The target was acetyl esterase from Actinomycetes.

Target sequence: MTVPDLSTLRARRPPADRPKGPALAHIDDRDGPGGLRLRHYRPREEARPLVVFVHGGGFVMCDLDSHDRTCRRIADACDVEVLAVDYRRAPEHPYPAAIDDVVAVLRWAAPVAVAGDSAGGYLATMACLRLRDAGERLPAAQILVCPNTDLTLSQPSIVEKGTGHGLDADFLEWVVAQWTPDPADRAPASPLLAADLRGLPAAVIVTAEHDALRDEGDAYARRLADAGVRVRHRQEPGLEHGFIQNMDLTSAAAAAAADRLFADIRALTTG

Starting nanobody, numbered sequentially along the chain: QVQLQESGGGLVQPGGSLRLSCAASGTDSIIFFVGWYRQAPGKERELVASITFLGRINYAESVEGRFTISRDNVKNTLYLQMNSLKPEDTAMYYCRDLFWGSWGQGTQVTVSS

Folding the sequences together gives this model.
């Protein structure tokens, strides 16, 4: 079997019987910088702290709809506004297009935090690196759930967990190739391998034990802490990549992990 | 709604054969099946055979040479051909999709004399 067609990969939709997530006072699609589509989640009529959310999907797939439930849950449980970004995807728009998009939204919206899962976590922290390097205003916090941080795919968990746990190593190789078609870009585009991580926002980093990306997320948390960044870091036992999306519906462990994440987000967005 | 439905299990004598099927329903999307797992009474669920995103096939040592996994993306179906069955193969068998974390009800395979 060869790689599936892009339109097929992108046509996947959540099951129709999956709960939508909590109702909120307002959910509105709107235009952002450069014509980017955004979805704005407001838990109530009063203004609340704003979190920009960057969805995963290997840089290639997923959209505002695939992560709608996650955004509703964050907005509701944390009493925050969420602004989800419909960034340009690879391969049509390879590195650094999606990073540029997230940077533009962070400049425009000035959120208290930026959050993302998987590839979205990668994009969130790379946008923070870009803003820091430019001497521009940063969010106060970054929230990274099972993030890509090393596009060279060289950490031990890529092999250890890269089959049979839902996120395959060869899928990661393929999406990294779509995002960074020139292999020479992969190390420079890896936040784990950045020369200097000082001055980045306070971080919440959550990894999953049975995830090909586990070790690169854990290593990034250590590097941030070593650089003087305030870090809350947990490796969630027994969980797999993507647990934040919908695994709470069938797993008490995933539900508990999500609750811990939401508590950390609330703590970072108070005040 | 997407449901993964395993079928083809049953009672068979040692040395016999069974062919398991896993079909997806409730979606027009192609399902990227990743493999077959099994769970014997009192034991943890274990990987039996896997197909990676690019089609690389791996087998548990205990079944290599006896079981064959295949995937038909046109029919949206995953297969496990099980030959030379042993009593140790008795278990509930489950299939899995690439991006979904939930498990179906499974199909029971019982190998007894």
């Amino acid at each position: 079997m060869t790689v599936p067609d892009l339109s097929t990969l992108r046509a996947r939709r959540p099951p129709a019987d999956r709960p939508k997530g909590p109702a909120l006072a307002h959910i509105d699609d709107r235009d952002g910088p450069g014509g980017l589509r955004l979805r704005h989640y407001r838990p109530r009529e009063e203004a609340r702290p704003l979190v920009v959310f960057v969805h995963g999907g290997g840089f290639v797939m997923c959209d505002l709809d695939s992560h709608d439930r996650t955004c509703r849950r964050i907005a509701d449980a944390c009493d925050v506004e969420v602004l989800a970004v419909d960034y340009r995807r690879a391969p049509e728009h390879p590195y650094p297009a999606a990073i540029d998009d997230v940077v533009a939204v962070l400049r425009w919206a000035a959120p208290v935090a930026v959050a993302g899962d998987s590839a979205g976590g990668y994009l969130a922290t790379m946008a923070c690196l870009r803003l820091r390097d430019a001497g521009e205003r940063l969010p106060a916090a970054q929230i990274l759930v099972c993030p890509n941080t090393d596009l060279t795919l060289s950490q031990p968990s890529i092999v250890e967990k890269g089959t049979g746990h839902g996120l395959d190593a060869d899928f990661l190789e393929w999406v990294v190739a779509q995002w960074t078609p020139d292999p020479a870009d992969r190390a420079p585009a890896s936040p784990l391998l950045a020369a200097d991580l000082r001055g980045l926002p306070a971080a919440v980093i959550v990894t999953a034990e049975h995830d090909a990306l586990r070790d690169e997320g854990d290593a990034y948390a250590r590097r941030l802490a070593d650089a003087g960044v305030r870090v809350r870091h947990r490796q969630e036992p027994g969980l797999e990549h993507g647990f934040i999306q919908n695994m709470d519906l069938t797993s008490a462990a995933a539900a508990a992990a999500a609750d811990r994440l939401f508590a950390d987000i609330r703590a970072l967005t108070t005040g | 709604q997407v449901q993964l439905q395993e079928s083809g299990g049953g009672l068979v004598q040692p040395g016999g054969s069974l062919r398991l099927s896993c079909a997806a329903s409730g979606t027009d999307s192609i399902i990227f099946f990743v493999g077959w797992y099994r769970q014997a009474p009192g034991k943890e669920r274990e990987l039996v055979a896997s197909i990676t995103f690019l089609g690389r096939i791996n087998y548990a040592e205990s079944v290599e040479g006896r079981f064959t996994i295949s995937r038909d993306n046109v029919k949206n179906t995953l297969y496990l051909q099980m030959n030379s069955l042993k009593p140790e193969d008795t278990a509930m068998y489950y299939c899995r999709d690439l991006f979904w974390g939930s498990w179906g009800q499974g199909t029971q395979v019982t190998v007894s004399s």

All structures and binding outcomes here were predicted by computation, and none came from an assay.

The first mutant was Ser29Gly, in the binder's CDR1. Ser29 had hydrogen-bonded to the backbone of target Ala11 and packed against Arg12. Predicted binding was probably indistinguishable from that of the parent sequence, which was kept. Glycine only grazed those residues, suggesting that the serine's contacts were dispensable.

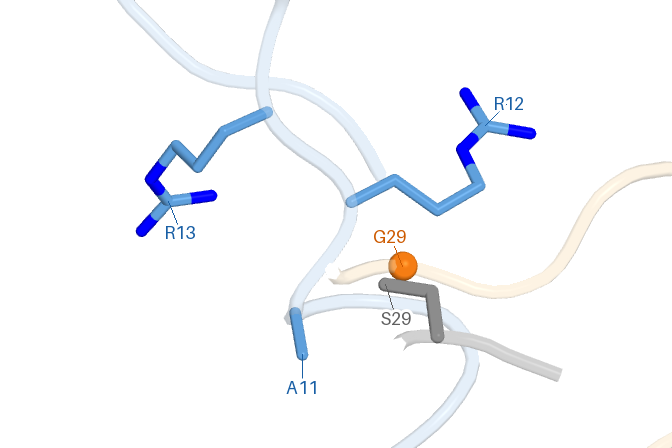
Ser29Gly beside Ala11, Arg12 and Arg13, with the old side chain gray, the new one orange and target residues blue. Here and below, any dashes link polar atoms that lie close in one sampled model; the description keeps to bonds found in a majority of the models.

Gly101Asp added a side chain in CDR3, where glycine had only brushed target Met247. For predicted binding the mutation was beneficial, and the mutant became the parent sequence. Asp101 packed against Met247, and binder Gln1, Phe33 and Asn58 gained contacts with target Ala16, Phe171 and Thr163, respectively. The side chain may have filled unused space or steadied the loop.

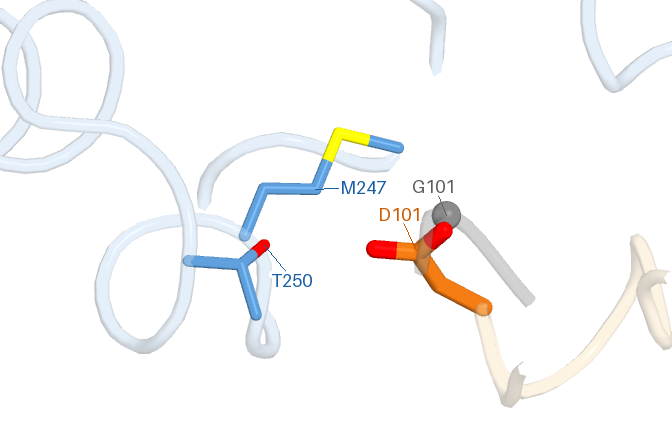
Gly101Asp with target Met247 and Thr250.

Ser50Asn+Thr52Ser+Phe53Leu altered CDR2. Ser50 had lain loosely by target Gly164, while Thr52 had touched Thr163 and Asp168 and hydrogen-bonded to Asp170. Phe53 had packed against target Val3, Pro4, Phe171 and Trp174, its backbone bonding to Asp168 and Asp170. With these mutations the modelled complex weakened greatly, and they were dropped. Asn50 bonded to Asp168 and Ser52 still bonded to Asp170, but Leu53 lost Val3 and Trp174, and the backbone bonds of binder positions 53 and 54 disappeared. Loss of the ring was a plausible cause, though it was not isolated.

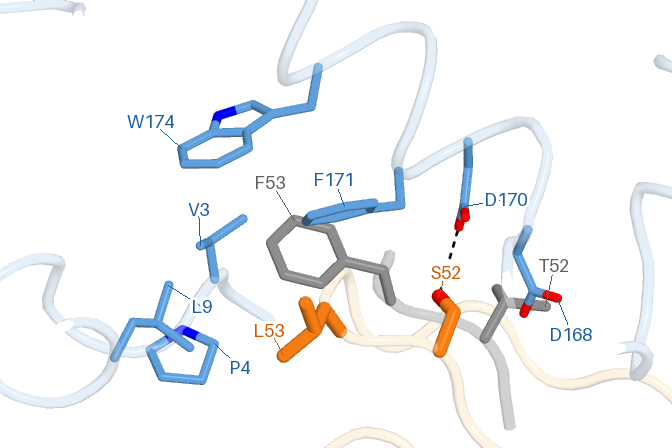
Phe53Leu and Thr52Ser with target Asp168, Asp170, Phe171 and Trp174.

Ser102Gln replaced a CDR3 serine that had hydrogen-bonded to target Arg18. Following the mutation, the complex was predicted to be about equally stable, and the parent sequence stayed. Gln102 rested against target Pro15 instead, so the bond was apparently minor or offset by this packing.

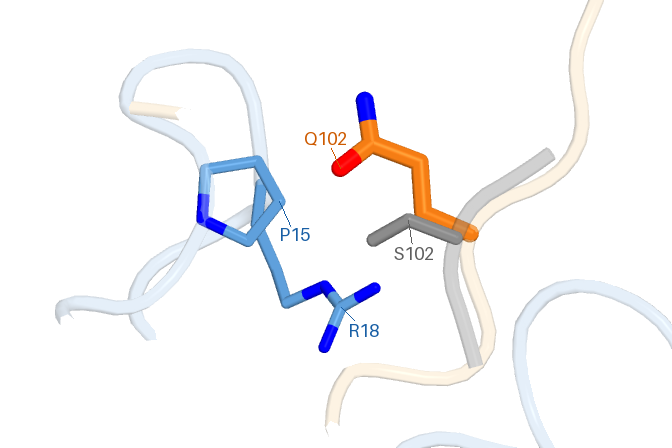
Ser102Gln with target Pro15 and Arg18.

Phe33Leu changed a CDR1 residue that had packed against target Phe171. The mutant was classified as reducing predicted affinity and was discarded. Leu33 made no steady contact, and binder Ser102 lost its bond to Arg18. Since that bond had already seemed expendable, the likelier cause was that leucine could not reproduce the packing between aromatic rings.

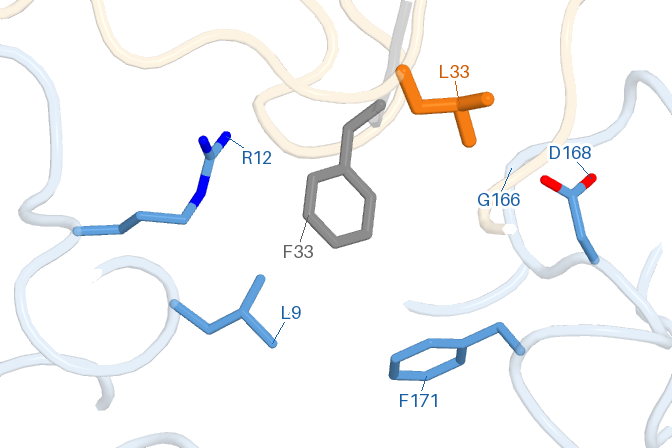
Phe33Leu with target Leu9, Arg12 and Phe171.

Leu54Arg+Arg56Lys+Phe99Gln spanned CDR2 and CDR3. Leu54 had packed against target Asp170 and bonded to it through the backbone, Arg56 had scarcely reached Asp170, and Phe99 had lain against Arg12, Met61 and Cys62. The mutant was flagged as probably tighter in the prediction and became the parent sequence. Arg54 kept the Asp170 contacts and added target Trp174, while Lys56 remained peripheral. Gln99 hydrogen-bonded to target Arg12, and binder Asp101 gained a bond to Thr250. Arginine suits an acidic and aromatic patch, and glutamine can accept hydrogen bonds from arginine, but the credit could not be divided.

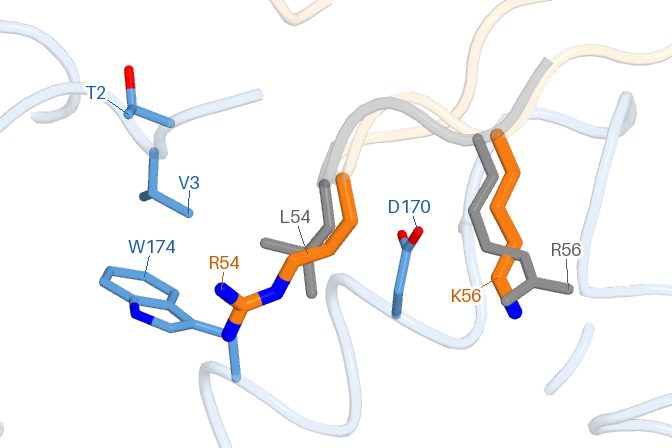
Leu54Arg and Arg56Lys with target Asp170 and Trp174.

Phe53Tyr+Arg54Leu+Ser102His came next. Phe53 and Arg54 had both packed against target Asp170 and Trp174 and made backbone bonds to Asp170. Phe53 had also contacted Val3, Phe171 and Asp168, and Ser102 had bonded to Arg18. The combination was strongly detrimental to predicted binding and was rejected. Tyr53 kept the aromatic neighbours but lost its backbone bonds, Leu54 lost its bond and Trp174, and His102 lay against target Pro15. The added hydroxyl may have displaced CDR2, although reverting position 54 could also have contributed.

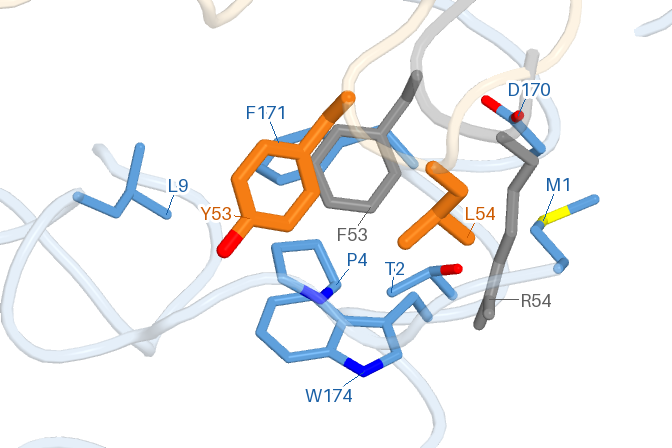
Phe53Tyr and Arg54Leu with target Pro4, Asp170, Phe171 and Trp174.

In Asp28Ser+Phe32Tyr+Leu98Gly, CDR1 Asp28 had touched target Thr8, Phe32 had lacked a steady partner, and CDR3 Leu98 had packed against Gly166. The modelled complex held together about as before, so the parent sequence was retained. Ser28 added target Ala11 and Tyr32 reached Pro4, whereas Gly98 hardly met Gly166 and binder Trp100 lost a bond to the Arg13 backbone. Gains and losses may have cancelled.

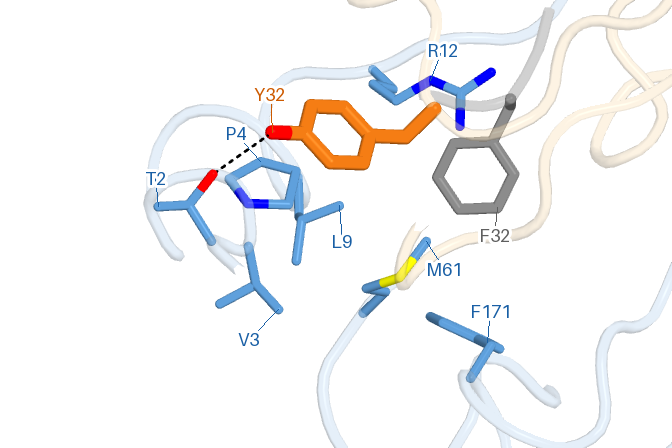
Phe32Tyr with target Val3, Pro4 and Leu9.

Leu98Ser changed only the leucine lying against target Gly166. The resulting complex was predicted to be more stable, and this mutant became the parent sequence. Ser98 kept the packing and added a hydrogen bond to the Gly166 backbone. Glycine leaves its backbone accessible, so a small hydroxyl side chain probably suited this loop better than leucine, whose side chain cannot form such a bond.

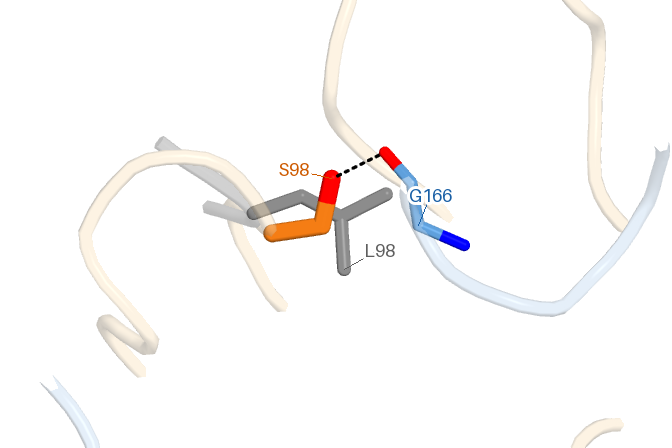
Leu98Ser with target Gly166.

Phe32Leu+Phe53Glu+Arg54Lys altered Phe32, by then against target Thr2, Val3 and Pro4, together with Phe53 in its hydrophobic cluster and Arg54 beside Asp170 and Trp174. The mutant was classified as sharply reducing predicted affinity and was set aside. Leu32 touched target Pro4 and Phe171, and Lys54 traded Trp174 for a salt bridge with Glu173. Glu53 lost Val3, Pro4, Trp174 and its backbone bonds. A carboxylate near acidic Asp170 and nonpolar rings was likely unfavorable, though the other mutations may have shared the blame.

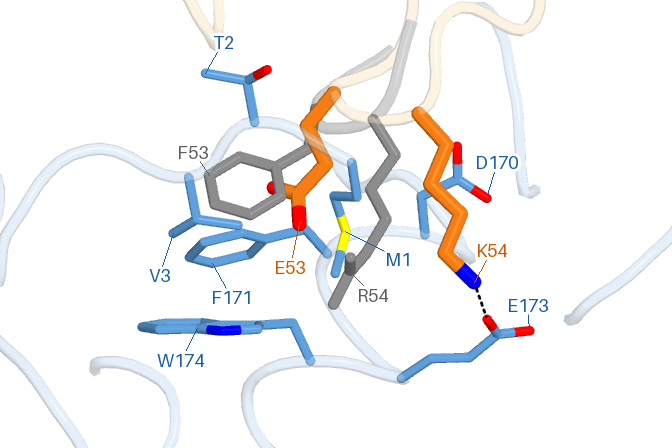
Phe53Glu and Arg54Lys with target Asp170, Phe171, Glu173 and Trp174.

Trp100Ser replaced a CDR3 ring that had covered the target loop from Arg12 to Pro15, with hydrogen bonds to the Arg13 backbone and, through its own backbone, to Arg18. The prediction flagged the mutant as probably far looser than the parent sequence, and it was dropped. Ser100 kept only the Arg18 bond, while binder Gln99 and Asp101 lost bonds to Asn246 and Thr250. The broad indole seemed both to cover the prolines and to position its neighbours.

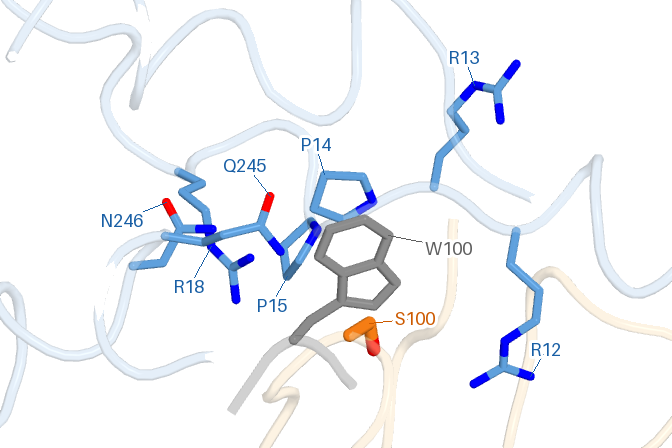
Trp100Ser with target Arg12, Arg13, Pro14, Pro15 and Arg18.

Phe32Met+Phe53Tyr+Asp97Thr changed the phenylalanines that had packed against target Val3 and Pro4, along with a CDR3 aspartate salt-bridged to Arg12. For predicted binding the set was severely detrimental, and it was not kept. The mutant could not be placed on the target with confidence, so no contacts could explain the result. Both the lost charge pair and tyrosine at position 53 were possible causes.

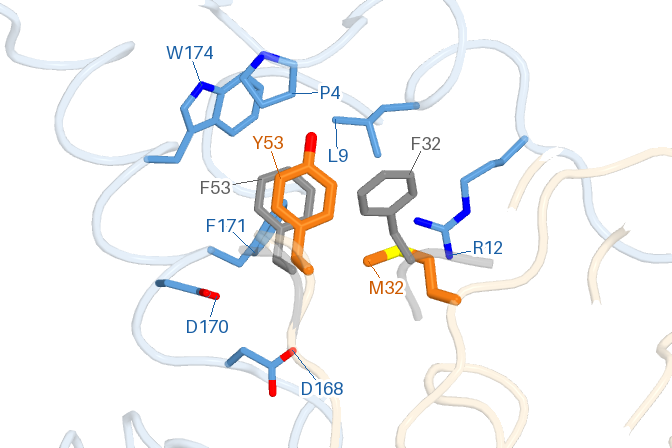
Phe53Tyr and Phe32Met with target Pro4, Arg12, Phe171 and Trp174.

Phe53Ile+Arg54Tyr+Asp101Asn altered the CDR2 pair at target Asp170 and Trp174, plus Asp101, which had touched Asn246 and Met247 and bonded to Thr250. Owing to these mutations, the computed complex weakened markedly, and the parent sequence stood. Ile53 retained only target Pro4 and Phe171. Tyr54 packed against Met1, Thr2, Asp170 and Trp174, but neither residue kept its backbone bonding. Asn101 still bonded to Thr250, which made CDR2 the likelier source of the loss.

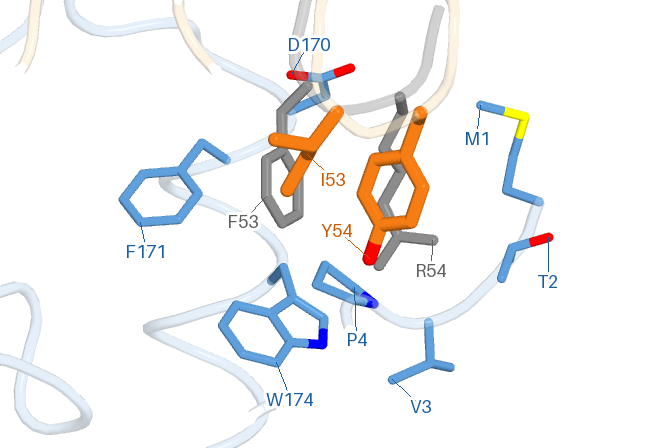
Phe53Ile and Arg54Tyr with target Pro4, Asp170, Phe171 and Trp174.

Ser102Gly removed a side chain that now only skimmed target Pro15. Afterwards the modelled complex was about equally stable, and the mutation was not adopted. Glycine was just as distant, consistent with an edge position that contributed little.

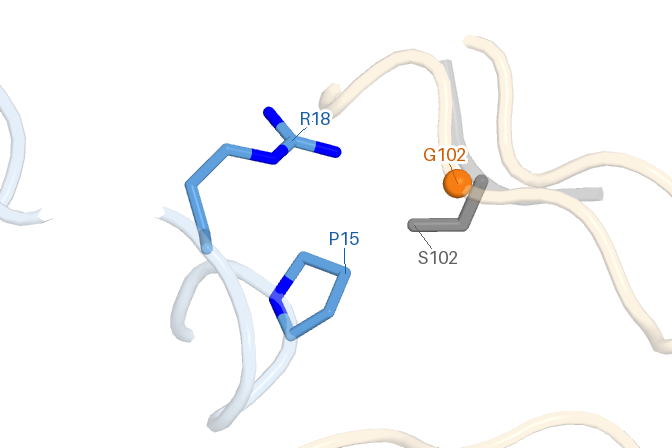
Ser102Gly with target Pro15 and Arg18.

Asn58Thr changed a CDR2 residue resting against target Thr163. The mutant was classified as neutral for predicted affinity, leaving the parent sequence in place. Thr58 hydrogen-bonded to Thr163, a bond that perhaps did little more than replace one to water.

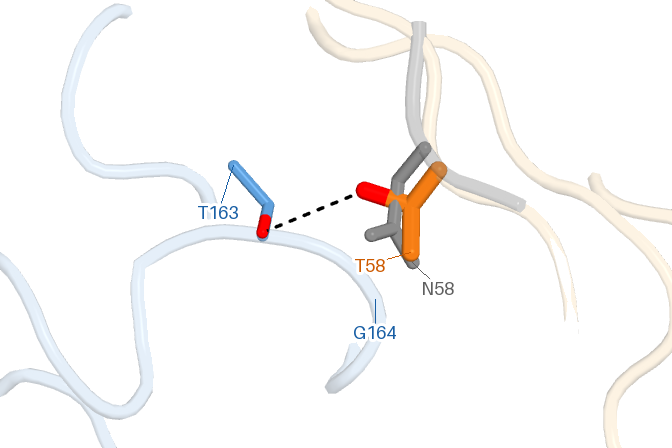
Asn58Thr with target Thr163 and Gly164.

The best design carried Leu54Arg+Arg56Lys+Leu98Ser+Phe99Gln+Gly101Asp. It had a confidently modelled interface and was predicted to bind far better than the starting nanobody.

Final sequence: QVQLQESGGGLVQPGGSLRLSCAASGTDSIIFFVGWYRQAPGKERELVASITFRGKINYAESVEGRFTISRDNVKNTLYLQMNSLKPEDTAMYYCRDSQWDSWGQGTQVTVSS

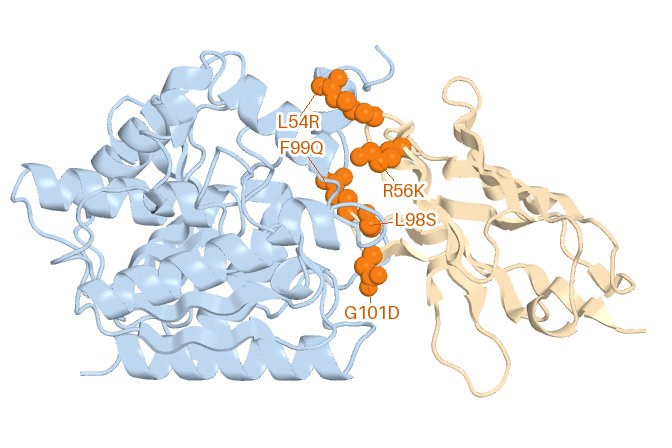
The final complex, with the target pale blue, the binder pale orange and side chains differing from the start as orange spheres.

Overall, the predictions favored an aromatic core: binder Trp100 along the target's Arg12–Pro15 loop, Phe33 against Phe171, and Phe53 among Val3, Pro4, Phe171 and Trp174, with CDR2 bonded through its backbone to Asp168 and Asp170. Around it, they favored a small hydroxyl at binder position 98 for the Gly166 backbone and aspartate over glycine at 101 beside Met247 and Thr250. Arg54 and Gln99 were favored only as part of a combination. Salt bridges from binder Arg96 to Glu240 and Asp97 to Arg12 persisted, though neither was tested alone, while positions 29, 58 and 102 tolerated the changes tried. The predictions argued against shrinking Trp100 or Phe33 and against replacing Phe53, even with tyrosine, although every Phe53 replacement came with other mutations.